# Fitting a nanobody to a helical site on zebrafish airim

How does a binder grip a helix whose surface mixes charged, aromatic and aliphatic side chains? Covering the nonpolar parts is favorable, but each polar group taken out of water needs a new partner. That is the problem posed by this site on AFG2-interacting ribosome maturation factor (airim) from Danio rerio.

Target sequence: MPGSALLSLQQELRRGFEALKAAKDTFDGGHAECQELVSSLGNLAPQLKALKQVQISETPLSGFPCLQQRLHYKLSLAVDALLAKLAEKMAALQKVWDAFAQQVFTVVQLYEKNTDALDISVCVSRSAVCPSVSDMLEWLQDADRYYRLQLMQSRLLLQTLTPTDLTSMETAPNRWRSVRSARQEERIADALCQVSIFLETE

Starting nanobody (VHH) sequence: QVQLQESGGGLVQAGGSLRLSCAASGRTKSRYLMGWYRQAPGKEREFVATISWNGGTYYADSVKGRFTISRDNAKNTVYLQMNSLKPEDTAVYYCAAGSTPEEYWEFYSSGSYDYWGQGTQVTVSS

Co-folded model of the target and the binder:
């Protein structure tokens, strides 16, 4: 029954795009919070550099023993706290992506199970209110790949951050920002716009 | 929740060296601040050294330059290399672990550490 297979697939596509809409909002917000934490980390690097170069014995602060050692350790604790918060945020983003990826997998599996019942002319058909099945599948899979790559690149970047390499900390805000692609995120937003009537007409 | 086990203590002559180890086990999901304290007979427990998760170190003045704290996060183990030992270093050495606080934390205060080991005896003979 081709009509039944198509209706089931359309229902799963709706669930997939609703999941994408929710996941995009949560992921973008969470990634922006991580940007703020990475920027704070980048601000600590020059302070650690400057502290290493200060000769406290030649300043009015020479009467405070262990001051340089205390300040250096306090800055090290601040780095620890920021890295711990980043790890928590990345774990939360991983959970958001995992849930979306499962929905994409479900839609693709349903399509593959019903290829005999879904003629190619049906799958490429489009109307004023409904993009083609082929386009919608492609858009979900493209979004899944983008967030998968972004998350992986972000995790790799965080793994390189160490207080013994202050240059890596200092450059991290720019490198974090570079993981995102404005072009790809615009394409995802365009896809959500193009399916908006399809989601409303169920 | 976290159990700490020290090892490496013993008897050594003045000027000698010892290396203490402290292995952490149990629920180690959190990134712990690790440190060493010591207590000589009839005296109060005193701070020796501490190390942050990312490797920042802080030492008591009495051991600075002679002792080195290090950690291996993959093994959840912290080490104390003690060189140029003096009879005054004779004490029970305790390993401690605590959560990294965000603000107003006194990192060398014993009250900042939640978990303590059983201690290992270090005896330095003259």
């Amino acid at each position: 029954m081709p009509g039944s297979a198509l209706l089931s697939l359309q229902q799963e596509l709706r669930r997939g795009f609703e999941a994408l809409k929710a996941a995009k909002d949560t992921f973008d917000g969470g990634h922006a919070e991580c940007q703020e934490l990475v920027s704070s980390l980048g601000n600590l690097a020059p302070q650690l550099k400057a502290l290493k170069q200060v000769q406290i014995s030649e300043t009015p602060l020479s009467g405070f023993p262990c001051l340089q050692q205390r300040l250096h350790y306090k800055l090290s604790l601040a780095v620890d706290a920021l890295l711990a918060k980043l790890a928590e945020k990345m774990a939360a983003l991983q959970k958001v992506w995992d849930a979306f990826a499962q929905q994409v997998f479900t839609v693709v599996q349903l399509y593959e199970k019903n290829t005999d019942a879904l003629d190619i002319s049906v799958c490429v058909s489009r109307s004023a209110v409904c993009p083609s099945v082929s386009d919608m599948l492609e858009w979900l899979q493209d979004a899944d790949r983008y967030y998968r790559l972004q998350l992986m690149q972000s995790r790799l970047l965080l793994q390189t951050l160490t207080p013994t390499d202050l240059t890596s900390m200092e450059t991290a805000p720019n490198r974090w920002r570079s993981v995102r692609s404005a072009r790809q995120e615009e394409r995802i937003a365009d896809a959500l716009c193009q399916v908006s009537i399809f989601l409303e007409t169920e | 929740q976290v159990q700490l086990q020290e090892s490496g203590g013993g008897l050594v002559q003045a000027g000698g060296s010892l290396r203490l180890s402290c292995a952490a086990s149990g629920r180690t999901k959190s990134r712990y601040l690790m440190g060493w304290y010591r207590q000589a007979p009839g005296k109060e427990r005193e701070f020796v050294a501490t190390i942050s998760w990312n490797g920042g170190t802080y030492y008591a003045d009495s051991v600075k330059g002679r002792f080195t704290i290090s950690r291996d996060n993959a093994k959840n183990t912290v080490y104390l290399q003690m060189n140029s030992l003096k009879p005054e270093d004779t004490a029970v050495y305790y390993c401690a672990a605590g959560s990294t606080p965000e603000e107003y934390w006194e990192f060398y205060s014993s009250g900042s550490y939640d978990y303590w080991g059983q201690g290992t005896q270090v005896t330095v003979s003259s």

All structures and binding effects here are model predictions, not experimental findings. Residues are numbered sequentially along each chain, not by an antibody scheme. Each mutant is made from, and compared with, the best design so far, called the incumbent.

1. Y58H changes a CDR2 tyrosine that rests against target Q69, R70 and Y73. Owing to this mutation, the complex is predicted to weaken greatly. No reliable binding pose emerges, so we can only infer that the smaller, more polar histidine covers this patch poorly.

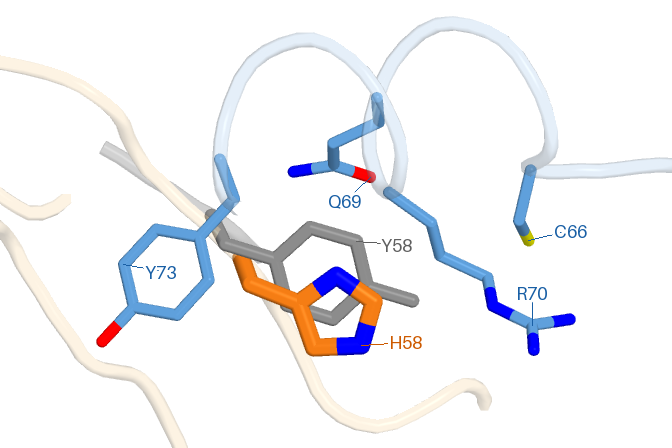
Y58H is shown with the old side chain in gray, the new one in orange, and target C66, Q69, R70 and Y73 in blue. Only one of the repeated predictions is pictured each time, with dashes for its possible hydrogen bonds; only those that persist from model to model count as bonds in the text.

2. L33W enlarges a CDR1 leucine that touches target Y73. Following this mutation, the target is expected to be bound less well than by the incumbent. The binder cannot be placed with confidence, perhaps because the double ring is too broad for the space.

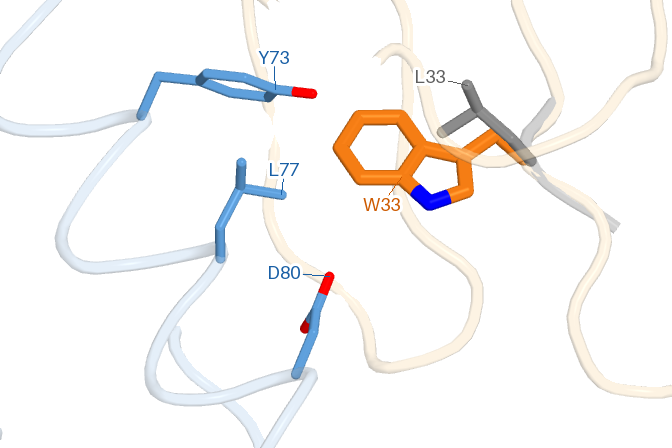
L33W is shown with target Y73, L77 and D80, with the old binder overlaid on the new pose.

3. L33Y replaces the same leucine, against target Y73, with tyrosine. With this change, predicted affinity rises, and the mutant becomes the incumbent. Y33 lies against target L77, which binder T100 releases, while binder S52 trades a backbone hydrogen bond with target Y73 for a bond to S76. A single ring may offer useful reach without tryptophan's bulk.

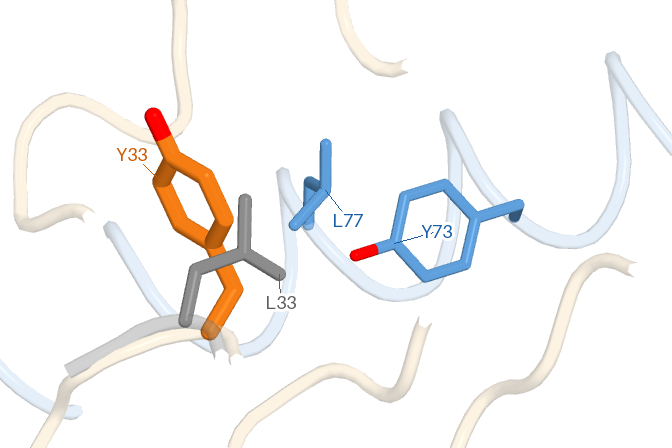
L33Y is shown with target Y73 and L77.

4. S52A removes the hydroxyl from a CDR2 serine that touches target Y73 and hydrogen-bonds to S76. In the prediction, this seems to hurt binding badly. No dependable pose remains, suggesting that the hydroxyl helps position the loop on the helix.

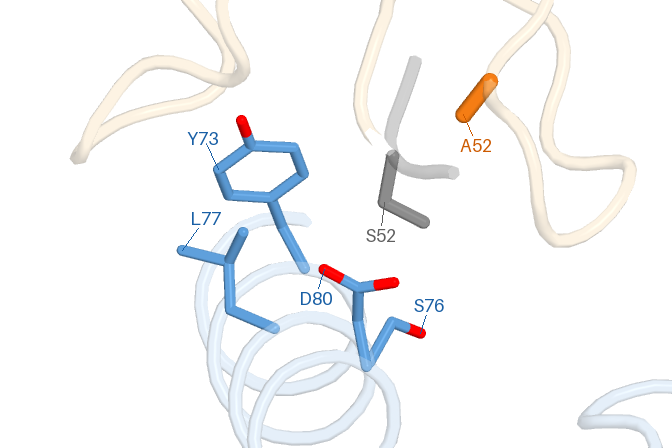
S52A is shown with target Y73, S76, L77 and D80.

5. N54R and W105M come together. In CDR2, N54 hydrogen-bonds to target D80 and the S76 backbone and touches P163; in CDR3, W105 leans on target K74. Owing to the pair, the modelled complex weakens. R54 keeps a backbone bond to target D80 and reaches L83, Q159, L161 and T162, while M105 meets target R70, L71 and K74. Binder S52 loses its bond to target S76, which may offset these additions, but neither mutation can be blamed alone.

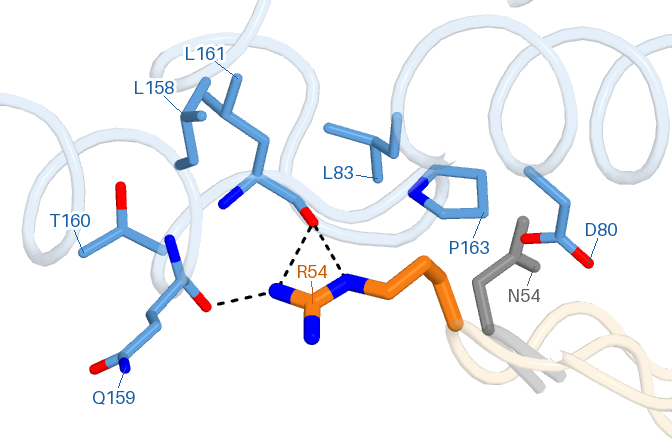
N54R is shown with target D80, L83, L158 to L161 and P163.

6. E103Y replaces a CDR3 glutamate that has no lasting contact with the target. Following this mutation, predicted binding is far weaker than the incumbent's. The pose becomes uncertain, and the contacts do not explain why.

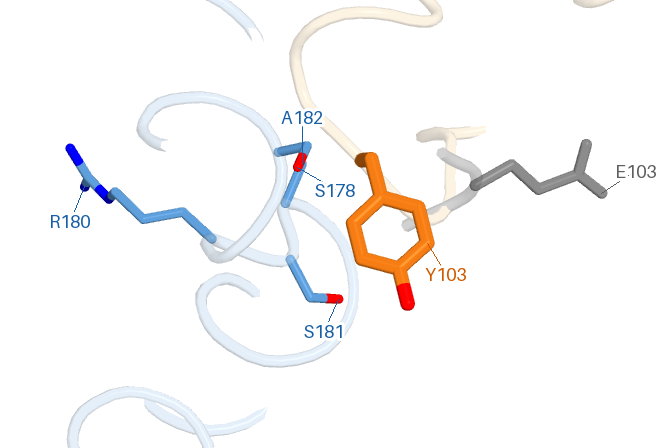
E103Y is shown with target S178, R180, S181 and A182, with the old binder overlaid on the new pose.

7. G56S and W105F alter a CDR2 glycine that only grazes target Y73 and S76, and the tryptophan on target K74. Through these changes, computed affinity rises, and both pass into the incumbent. S56 now rests on target Y73 and F105 on target L77, while binder R31 and W53 settle against target D80. Closer packing is a plausible reason, though this comparison cannot divide the credit.

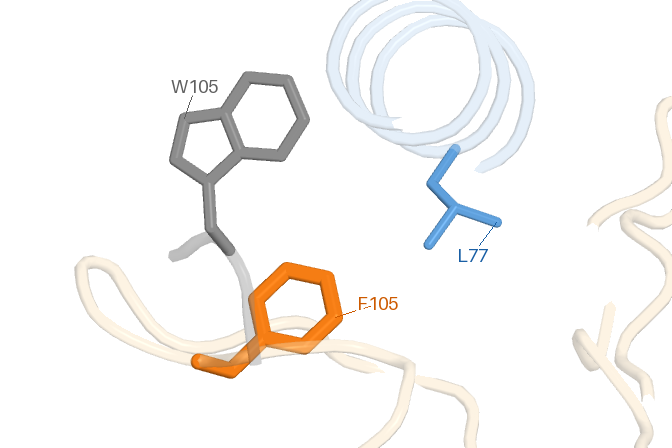
W105F is shown with target L77, with the old binder overlaid on the new pose.

8. I51A shortens a CDR2 residue that makes a backbone hydrogen bond with target Y73. This appears to cost a great deal of predicted affinity. The binder finds no convincing pose. Alanine retains the backbone groups, so the isoleucine side chain may instead matter by bracing the nanobody from within.

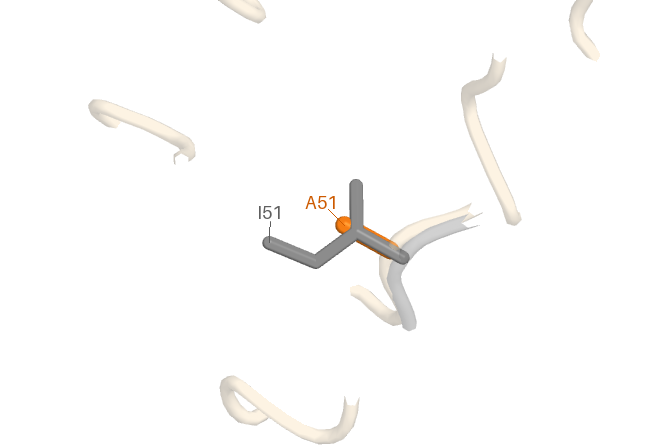
I51A is shown with the old binder overlaid on the new pose and no target residue near enough to draw.

9. S56Q lengthens the serine resting on target Y73. Owing to this mutation, the complex is expected to weaken sharply. Its geometry is no longer well defined; a position that accepts glycine and serine may lack room for glutamine.

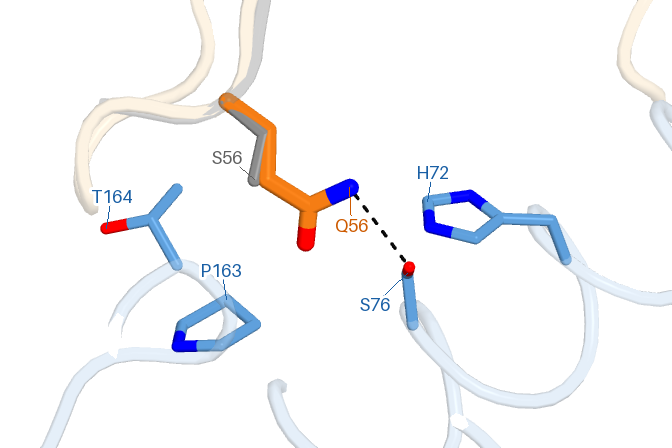
S56Q is shown with target H72, S76, P163 and T164, with the old binder overlaid on the new pose.

10. N54S shortens the asparagine that bonds to target S76 and D80 and touches P163. Following this mutation, the target is predicted to be bound better, so S54 joins the incumbent. Serine keeps both the backbone and side-chain bonds to target D80 and the contact with P163, but gives up S76. Binder E102 also gains a backbone bond with target K74. The smaller residue may satisfy the aspartate with less crowding.

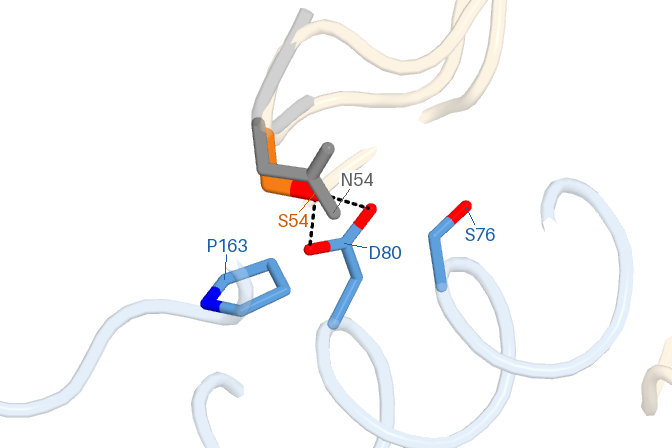
N54S is shown with target S76, D80 and P163.

11. T50W and Y58V both alter CDR2, where T50 touches and hydrogen-bonds to target Y73, and Y58 covers target C66, Q69 and R70. With these changes, predicted affinity falls steeply. The binder sits differently: W50 touches target Y73 without the hydrogen bond, and V58 has no consistent partner. Either loss, or both, could be responsible.

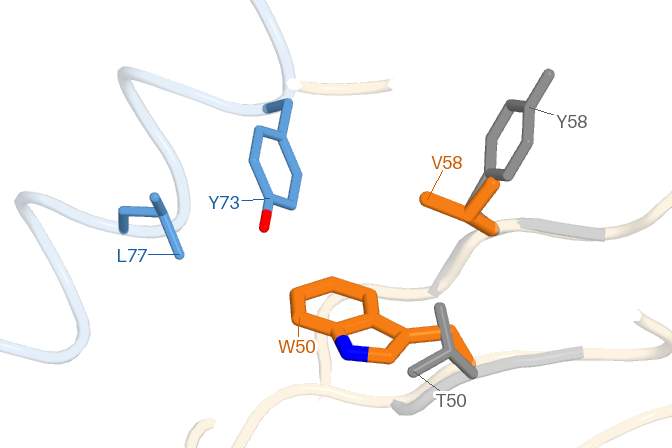
T50W and Y58V are shown with target Y73 and L77, with the old binder overlaid on the new pose.

12. F105W restores tryptophan where phenylalanine now contacts target Y73, K74 and L77, with a backbone bond to K74. The modelled effect is a large loss of binding. W105 lies instead against target L67, R70 and L71, and the bonds from binder S52 to target S76 and binder K64 to target Q69 disappear. This comparison isolates position 105, suggesting that in this background the smaller ring fits without disturbing other contacts.

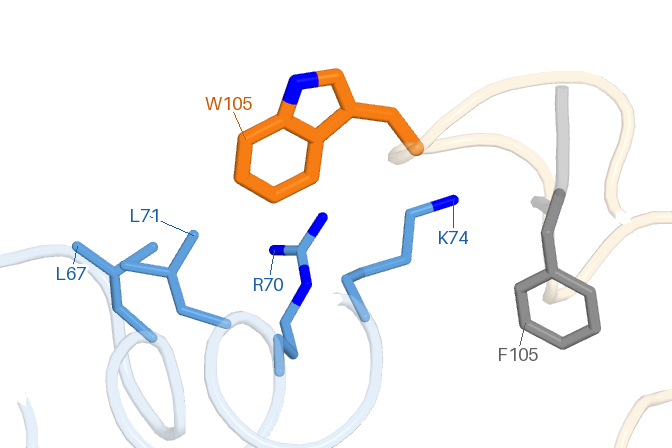
F105W is shown with target L67, R70, L71 and K74, with the old binder overlaid on the new pose.

13. F107M replaces a CDR3 ring lying across target R70, Y73 and K74. Owing to this mutation, the computed complex becomes much weaker. Methionine still meets target R70 and Y73 but not K74, and binder S52 and S56 both lose hydrogen bonds to target S76. A flat, rigid ring probably seats the binder better than a flexible chain does.

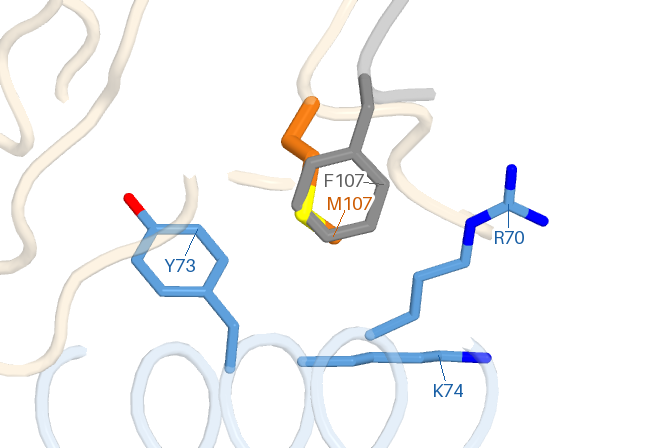
F107M is shown with target R70, Y73 and K74.

14. W53A and E102Y change CDR2 and CDR3 together. W53 presses against target D80 and makes a backbone bond to it; E102 touches target A78 and makes a backbone bond with K74. Following these mutations, predicted binding falls far below the incumbent's. A53 keeps only its backbone bond, Y102 meets target L77 and A78, and binder S52 and S56 again release target S76. Lost tryptophan packing may contribute, but the two effects cannot be separated.

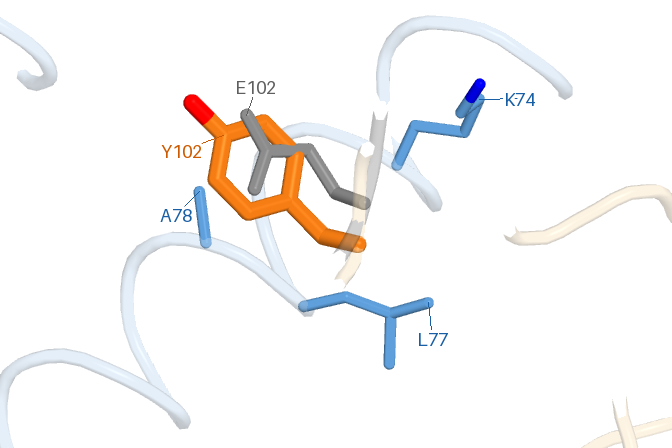
E102Y is shown with target K74, L77 and A78.

The best design overall is mutant 10, which carries L33Y, N54S, G56S and W105F. It is predicted to bind far better than the start, with moderate confidence in the modelled interface.

Final sequence: QVQLQESGGGLVQAGGSLRLSCAASGRTKSRYYMGWYRQAPGKEREFVATISWSGSTYYADSVKGRFTISRDNAKNTVYLQMNSLKPEDTAVYYCAAGSTPEEYFEFYSSGSYDYWGQGTQVTVSS

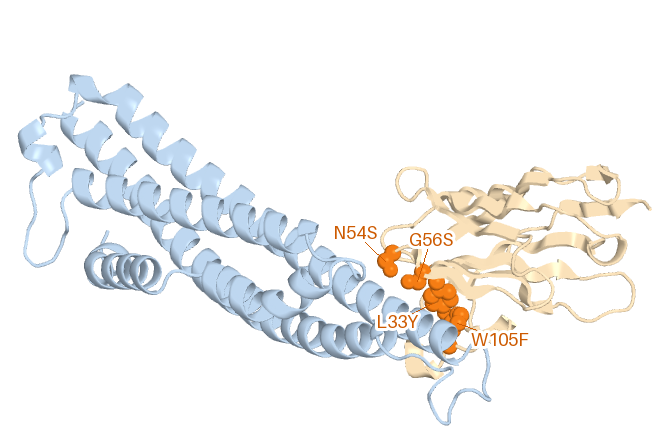
The whole final complex is shown with the target in pale blue, the binder in pale orange, and side chains that differ from the start as orange spheres.

For this target, the predictions favor single aromatic rings laid along the helix: binder Y33 on target L77, Y58 on target C66, Q69 and R70, and F105 and F107 around target Y73 and K74. They also favor small hydroxyl side chains in CDR2, with T50 bonding to target Y73, S52 and S56 to target S76, and S54 to target D80, where binder W53 adds packing. The evidence for T50 and W53 is less direct, since each changes only as part of a pair.

The predictions disfavor tryptophan at binder positions 33 and 105, a long side chain at 56, histidine at 58, and removal of the hydroxyl at 52 or the ring at 107. They also support keeping binder I51 and E103, whose importance a map of side-chain contacts with the target would miss.